Substitutions in a nanobody against a Uma2 family endonuclease

The target was a Uma2 family endonuclease from Cytophagales: MVATEETVQTKPETPPVPSYLIYEVLNGQPVYYRGYRDVLAGKLDFNAIMGSSSLQSFLVSFIYGFILNNRDKKRYVPFTNEAGLHLEMNDNLAADIAIYEKGTFELTTKYFNTPPKIVIEVDIKADVSERPGAEMEYIAEKTQRLFDFGVEKVFWVLSKPRRVFVAIPDQDWIFTDWGNDVPIMEGCVLNVKKILEDEGIPY

The starting nanobody, numbered sequentially like the target, was: QLQLVESGGGLVQAGGSMRLSCAASRNIDFDLMGWHRQAPGKQRELVAKIFGTVPNYADSVKGRFTISRDNTKNTVYLQMNSLKVEDTAVYYCAAQNIFSAGSYWGQGTQVTVSS

The predicted pose of the binder on its target:
């Protein structure tokens, strides 16, 4: 036993987390990629957790494509590929799909610094605690932060329960099944089940 | 199945305070919890909701009412301050679960604000 045994009290501390494991910064707190603890433990390389699942990738692609083909092209521009939103100095969020009204954004090599009108999130890429309800708390906290930034509607497409969470400020926030029609914006009514069926994928 | 039981209603003078409680028959960790109210001859309306730890309020109650939850007791609260006569209504607790369709409602508790 090393002479430092008594000075090395067994306190449960996590190692310092490298910045490349940060997925986003929410309300000044780093939020890490799901699986980051396995990277810290040497069980995985970061390149094994940085990408999206095939299901999440399909859903983002086809929901984005649906919006791209059906929106009012004079008014709206949709973005994907984890659009970076710079809310303030210590708050940066990733959005799976962000929809802007024309004239409300500037295309640069930096994150967006103005709010999208609509955000659509597909599943949770972030690490959340395994405590019951932790995913709900993350969804609620991120959704409220997006509203505080100026987003007008937030949708969460959740593959495990096969539900869509619909959030509009000052209205009831509701969950609805993937089989139900979800109005996103003028001319765009999302039905996740129909997207799967149109691609011949069993629901 | 979820049962919701409201308590704490009654008669109070305008400008007064009252705290409502909603006891759930099971764990509510995965539920969006809320309070609604219905005045005589009016449609039921949202008062406050809480999703995870994030509250939202109807404009008519902002700054006067506070929703909170204690998941260890399976209980949701509505603290009502600076009460007005127009707050008179039956107050209902409601829940939506992320995994199942539909909403659950309590039987309601009467709140009467006298001038």
């Amino acid at each position: 036993m090393v002479a430092t045994e008594e000075t090395v009290q067994t306190k449960p501390e996590t190692p310092p987390v490298p910045s490349y494991l940060i997925y986003e910064v929410l309300n000044g707190q780093p939020v890490y990629y799901r699986g980051y603890r396995d990277v810290l433990a040497g069980k995985l390389d970061f390149n094994a957790i940085m990408g999206s699942s095939s299901l999440q990738s399909f859903l983002v692609s086809f929901i984005y494509g649906f919006i791209l083909n059906n929106r009012d092209k004079k008014r709206y521009v949709p973005f994907t590929n984890e659009a970076g939103l710079h809310l303030e100095m210590n708050d940066n969020l990733a959005a799976d799909i962000a929809i802007y009204e024309k004239g409300t954004f500037e295309l640069t090599t930096k994150y967006f610094n103005t709010p999208p009108k609509i955000v659509i999130e597909v599943d949770i890429k972030a690490d959340v605690s395994e405590r019951p309800g932790a995913e709900m708390e993350y969804i609620a906290e991120k959704t409220q932060r997006l509203f505080d930034f100026g987003v007008e509607k937030v949708f969460w497409v959740l593959s495990k329960p096969r539900r869509v969470f619909v959030a509009i400020p000052d209205q009831d926030w509701i969950f609805t099944d993937w089989g139900n029609d979800v109005p996103i914006m003028e001319g765009c009514v999302l039905n996740v089940k129909k997207i799967l069926e149109d691609e011949g994928i069993p629901y | 199945q979820l049962q919701l039981v409201e308590s704490g209603g009654g008669l109070v003078q305008a400008g007064g305070s009252m705290r409502l409680s909603c006891a759930a028959s099971r764990n509510i960790d995965f539920d969006l919890m809320g309070w609604h109210r219905q005045a005589p001859g009016k449609q039921r309306e949202l008062v406050a909701k809480i999703f995870g730890t994030v509250p939202n309020y109807a404009d008519s109650v902002k700054g006067r009412f506070t929703i909170s939850r204690d998941n260890t007791k399976n209980t949701v609260y509505l603290q009502m301050n600076s009460l007005k006569v127009e707050d008179t209504a039956v107050y209902y607790c409601a829940a939506q679960n992320i995994f199942s369709a539909g909403s659950y409602w309590g039987q309601g508790t009467q709140v009467t604000v006298s001038s």

All structures and effects described here were predicted by computer, not measured.

1. The first mutant combined F51Y and N56I and was a far poorer predicted binder than the start. In the binder's CDR2, Phe51 had nestled among the target's Met136, Ile139, Ala140, Phe165, Trp173 and Phe175, while Asn56 had hydrogen-bonded to target Gln144 and leaned on Trp173. An isoleucine side chain cannot form that bond, but the mutant yielded no reliable complex, and neither substitution could be blamed alone. The start remained the incumbent.

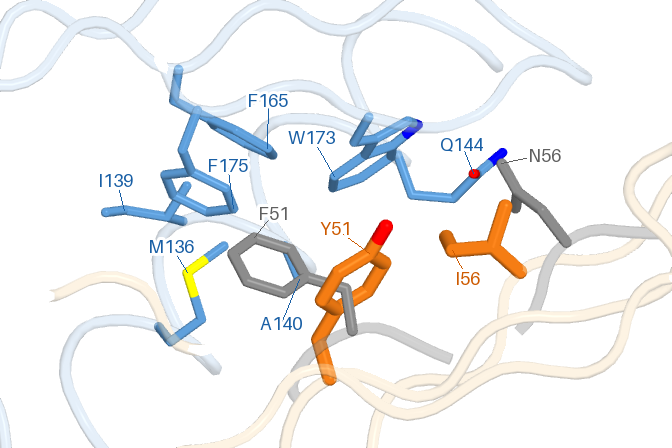
F51Y and N56I, with old side chains in gray, new ones in orange and target residues, including Gln144, Phe165 and Trp173, in blue. Only one of the repeated predictions is pictured each time, with dashes for its possible hydrogen bonds; the text follows the consensus of the predictions, so the two can differ.

2. With I98V and A101P in CDR3, predicted binding was improved. Binder Val98, a carbon shorter than isoleucine, kept the contacts with target Pro161 and Phe175, added Met136 and made a backbone hydrogen bond to Arg163. Binder Pro101 only grazed target Arg163, as alanine had, along with Asp177. A smaller side chain and a stiffer backbone may have seated the loop better. Both substitutions were carried forward.

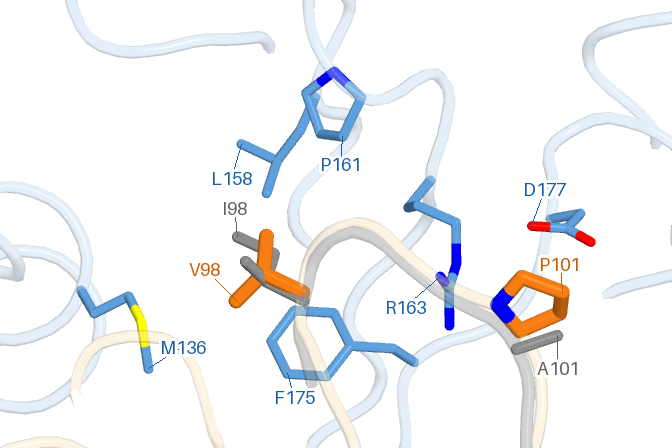
I98V and A101P beside target Met136, Pro161, Arg163, Phe175 and Asp177.

3. F51W with F99W sharply reduced predicted binding, and the incumbent stood. Binder Trp51 kept most of phenylalanine's partners but lost target Ile139, while Trp99 in CDR3 touched target Lys160 as well as Pro161. Binder Leu32 parted from target Trp173, and binder Thr53 lost its hydrogen bond to target Glu137. The larger rings may have displaced their neighbours.

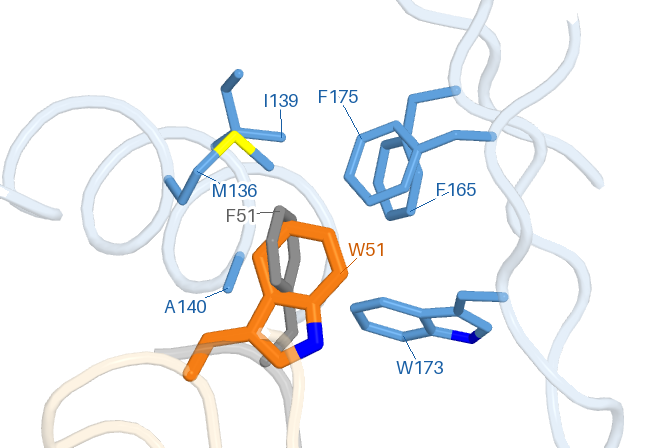
F51W among target Met136, Ile139, Phe165, Trp173 and Phe175.

4. The mutant carrying F51R and F99Y was a much poorer predicted binder and was dropped. No dependable complex emerged. Arginine would have put a charge into the hydrophobic patch occupied by binder Phe51, plausibly a greater cost than adding a hydroxyl to binder Phe99 beside target Pro161, although this mutant did not separate the two.

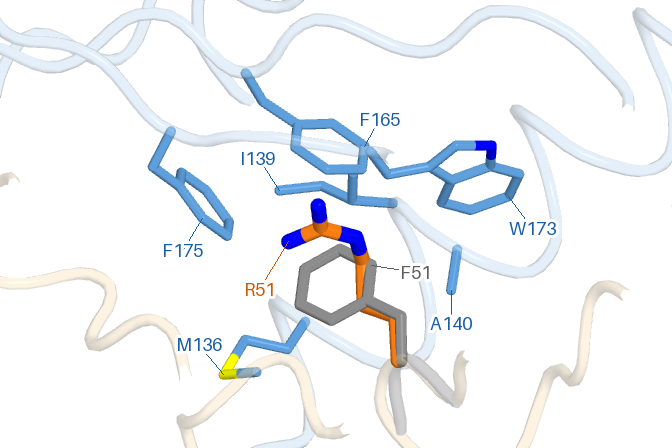
F51R laid onto the incumbent's pose, near target Met136, Phe165 and Trp173.

5. L32A and S100Y together gave a better predicted binder. In CDR1, Leu32 had rested against target Phe165 and Trp173, whereas the small Ala32 met Phe175. In CDR3, Tyr100 merely brushed target Arg163, to which Ser100 had made a backbone hydrogen bond. Binder Gln96 and Val98 gained contacts with target Phe175 and Phe165 respectively, so the surfaces may have settled together more comfortably, despite some lost hydrogen bonds. This mutant became the incumbent.

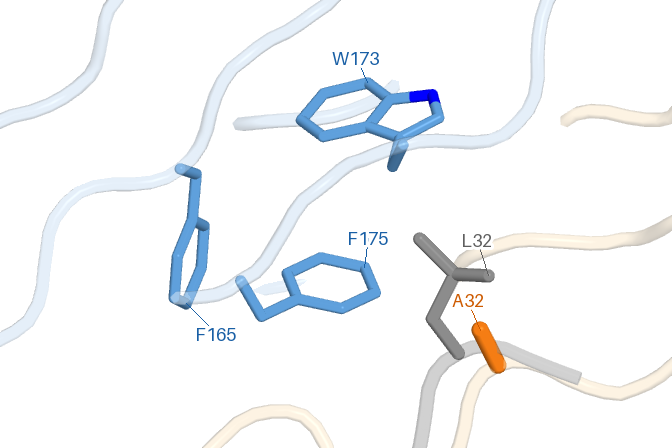
L32A facing target Phe165, Trp173 and Phe175.

6. After A32Y alone, predicted binding was greatly reduced. Binder Tyr32 reached target Trp173 in addition to Phe175, but binder Val98 lost target Phe165, and a backbone hydrogen bond to target Arg163 passed from binder Phe99 to Asn97. The bulky ring probably disturbed the fit of CDR3, a reminder that a residue can gain partners while the interface suffers. Ala32 was retained.

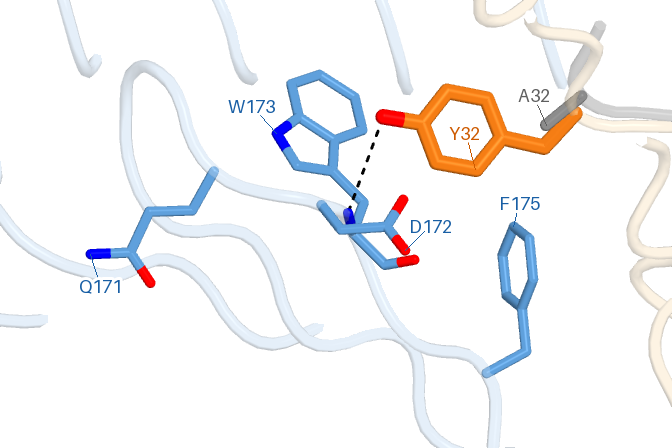
A32Y beside target Gln171, Asp172, Trp173 and Phe175.

7. Pairing N97D with Y100F in CDR3 produced a far poorer predicted binder, and neither was kept. The mutant could not be placed reliably on the target. Binder Asn97 and Tyr100 had made only glancing contact with target Arg163, so the contacts did not explain the loss. Even an acid near an arginine was no guarantee of a gain.

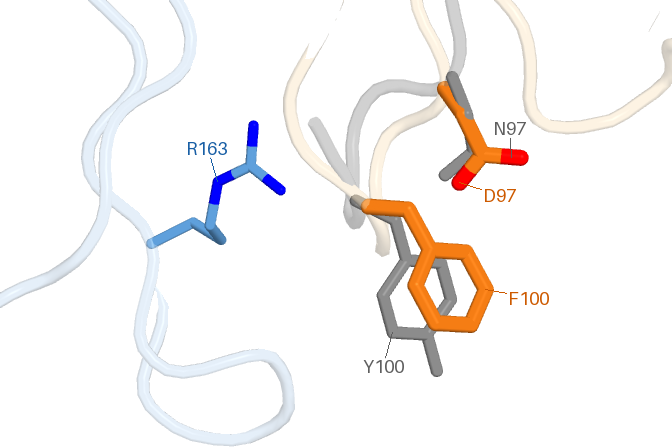
N97D and Y100F near target Arg163.

8. Q96I with F99W reduced predicted binding. Binder Ile96 spread beyond glutamine's partner, target Phe175, to Trp173 and Ile174, and binder Trp99 added target Lys160 while keeping the existing contacts. However, the salt bridge between binder Lys49 and target Asp172 disappeared, and binder Ala32 shifted from target Phe175 to Trp173. The extra hydrophobic surface apparently did not pay for the rearrangement, and the incumbent stayed.

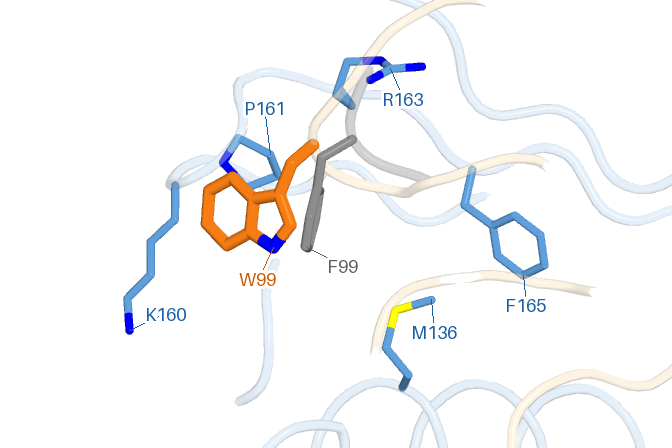
F99W beside target Lys160, Pro161 and Arg163.

9. F99Y by itself left predicted binding essentially unchanged. Binder Tyr99 still lay against target Pro161 and reached Phe165, but lacked the backbone hydrogen bond to Arg163. These changes may have cancelled out, and the substitution was not adopted. Its mildness pointed to F51R as the likelier problem in mutant 4.

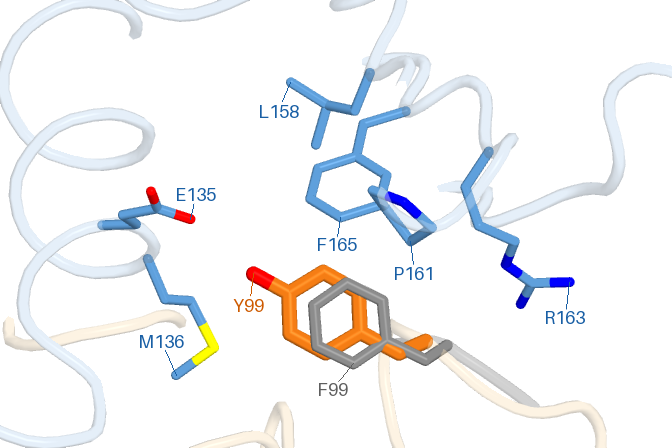
F99Y near target Pro161, Arg163 and Phe165.

10. The CDR2 pair F51L and V54W was about level with the incumbent in predicted binding and did not replace it. Binder Leu51 held the hydrophobic patch except for target Phe175. Binder Trp54 kept valine's contacts with target Ala140 and Gln144, reached Glu141 and hydrogen-bonded to Glu137. These gains along the target helix may have offset the losses, which included binder Lys49's salt bridge to target Asp172.

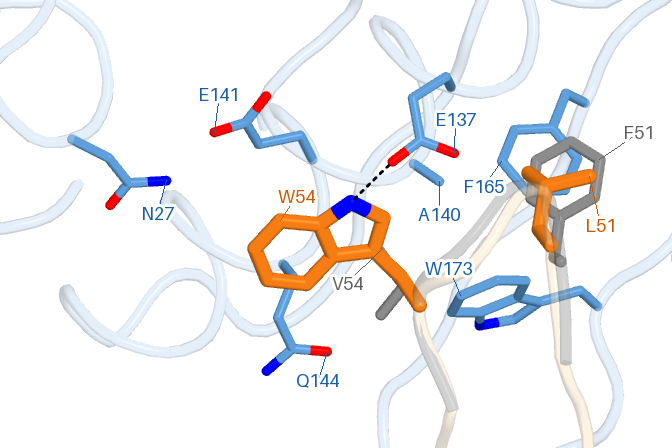
F51L and V54W with target Glu137, Ala140, Glu141, Gln144, Phe165 and Trp173.

11. With F51Y alone, predicted binding was improved. Binder Tyr51 gave up target Phe175 but stayed against Met136, Ala140, Phe165 and Trp173, and added a hydrogen bond to the Trp173 backbone. Binder Lys49 also bonded to that backbone, and binder Thr53 gained a backbone hydrogen bond to target Glu137. Tyrosine seemed to suit a hydrophobic patch bordered by polar main-chain atoms, and this mutant became the incumbent. The result cast suspicion on N56I in mutant 1, though the surrounding sequence had since changed.

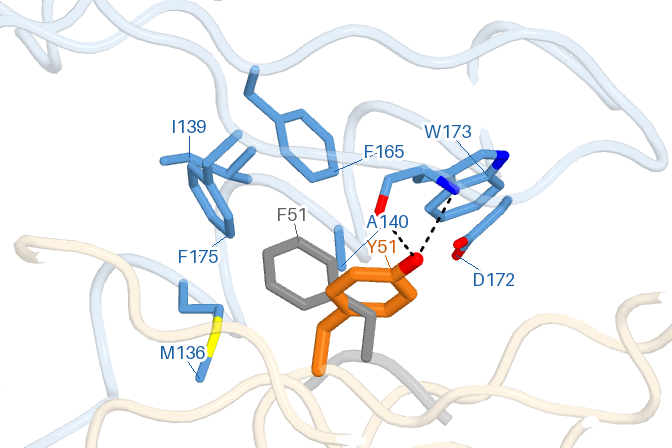
F51Y among target Met136, Ala140, Phe165, Trp173 and Phe175.

12. Q96Y made the nanobody a much poorer predicted binder, and no trustworthy complex was obtained. In the incumbent, CDR3's Gln96 lay along target Ile174 and Phe175 and hydrogen-bonded to the Phe175 backbone. A large, rigid ring probably could not reproduce the flexible amide's fit against this strand, so glutamine stayed.

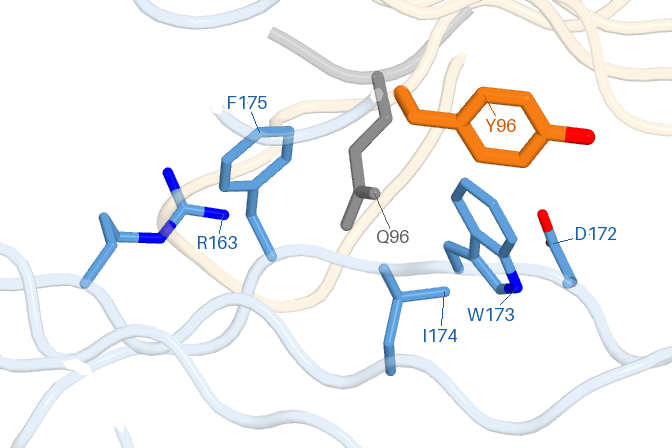
Q96Y laid onto the incumbent's pose, beside target Trp173, Ile174 and Phe175.

13. When D29I and P101R were combined, predicted binding fell steeply, and both were discarded. The binding geometry became uncertain. Asp29 in CDR1 had touched target Pro132, and Pro101 in CDR3 had only skimmed target Arg163 and Asp177. Such sparse contacts explained little, although losing proline's rigidity or making the binder more positive might have mattered.

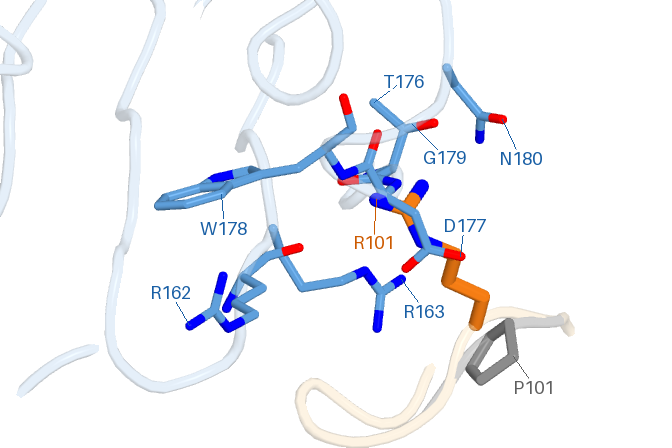
P101R laid onto the incumbent's pose, near target Arg162, Arg163 and Asp177.

14. Y51N with N56I greatly reduced predicted binding and gave no credible complex. Asparagine at binder position 51 lacked the ring that had covered the target's hydrophobic patch. Isoleucine at position 56 removed the amide of a residue that had hydrogen-bonded to the backbone of target Gln171 and rested on Trp173. Either loss could have been responsible, and the incumbent held.

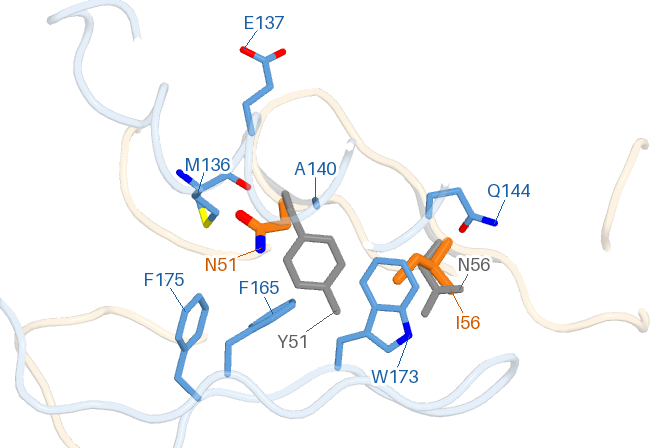
Y51N and N56I laid onto the incumbent's pose, with target Met136, Ala140, Phe165 and Trp173.

15. The mutant with N56F and N97E was a far poorer predicted binder and was set aside. Its position on the target could not be established. Phenylalanine replaced binder Asn56's small polar side chain with nonpolar bulk near target Gln171 and Trp173, while glutamate again put a negative charge at binder position 97. Neither position was ever changed alone, so their separate effects remained unknown.

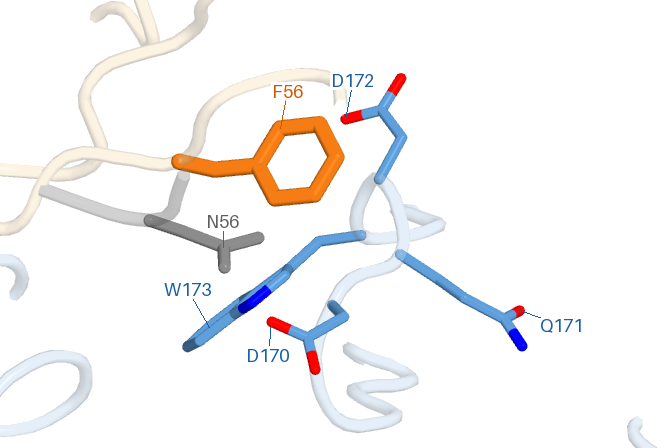
N56F beside target Asp170, Gln171, Asp172 and Trp173.

The best design was mutant 11, a far better predicted binder than the start, carrying L32A, F51Y, I98V, S100Y and A101P: QLQLVESGGGLVQAGGSMRLSCAASRNIDFDAMGWHRQAPGKQRELVAKIYGTVPNYADSVKGRFTISRDNTKNTVYLQMNSLKVEDTAVYYCAAQNVFYPGSYWGQGTQVTVSS

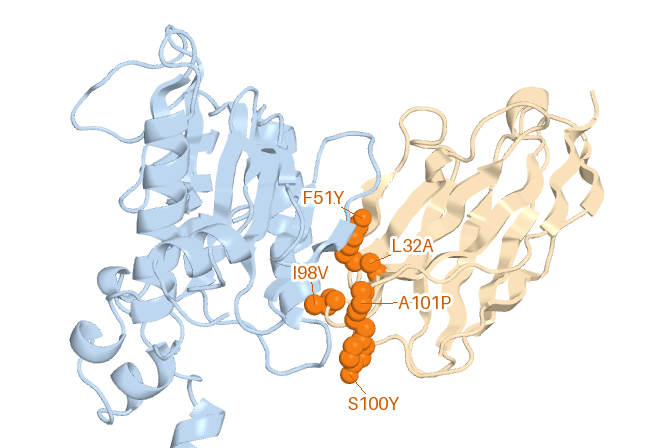
The final complex, with the target in pale blue, the binder in pale orange and side chains that differ from the start as orange spheres.

The predictions favored a binder that covered the target's hydrophobic patch around Met136, Ala140, Phe165, Trp173 and Phe175 while hydrogen-bonding to the adjacent backbone. Tyrosine at binder position 51 did both. Binder Asn56 and Gln96 supplied amides beside the patch, and Lys49 and framework Lys62 formed salt bridges with target Asp172 and Asp170 respectively. In CDR3, compact Val98 and aromatic Phe99 lay against target Pro161, while the backbone of binder residues 98 to 100 held target Arg163. Small Ala32 and rigid Pro101 were also favored, although, like Val98 and Tyr100, each arrived in a pair.

The predictions disfavored tyrosine's bulk at binder positions 32 and 96. With less certainty, because the substitutions came in pairs, they also argued against tryptophan, arginine or asparagine at 51, hydrophobic replacements at 56 and acids at 97. Enlarging a side chain to touch more of the target did not by itself improve predicted binding.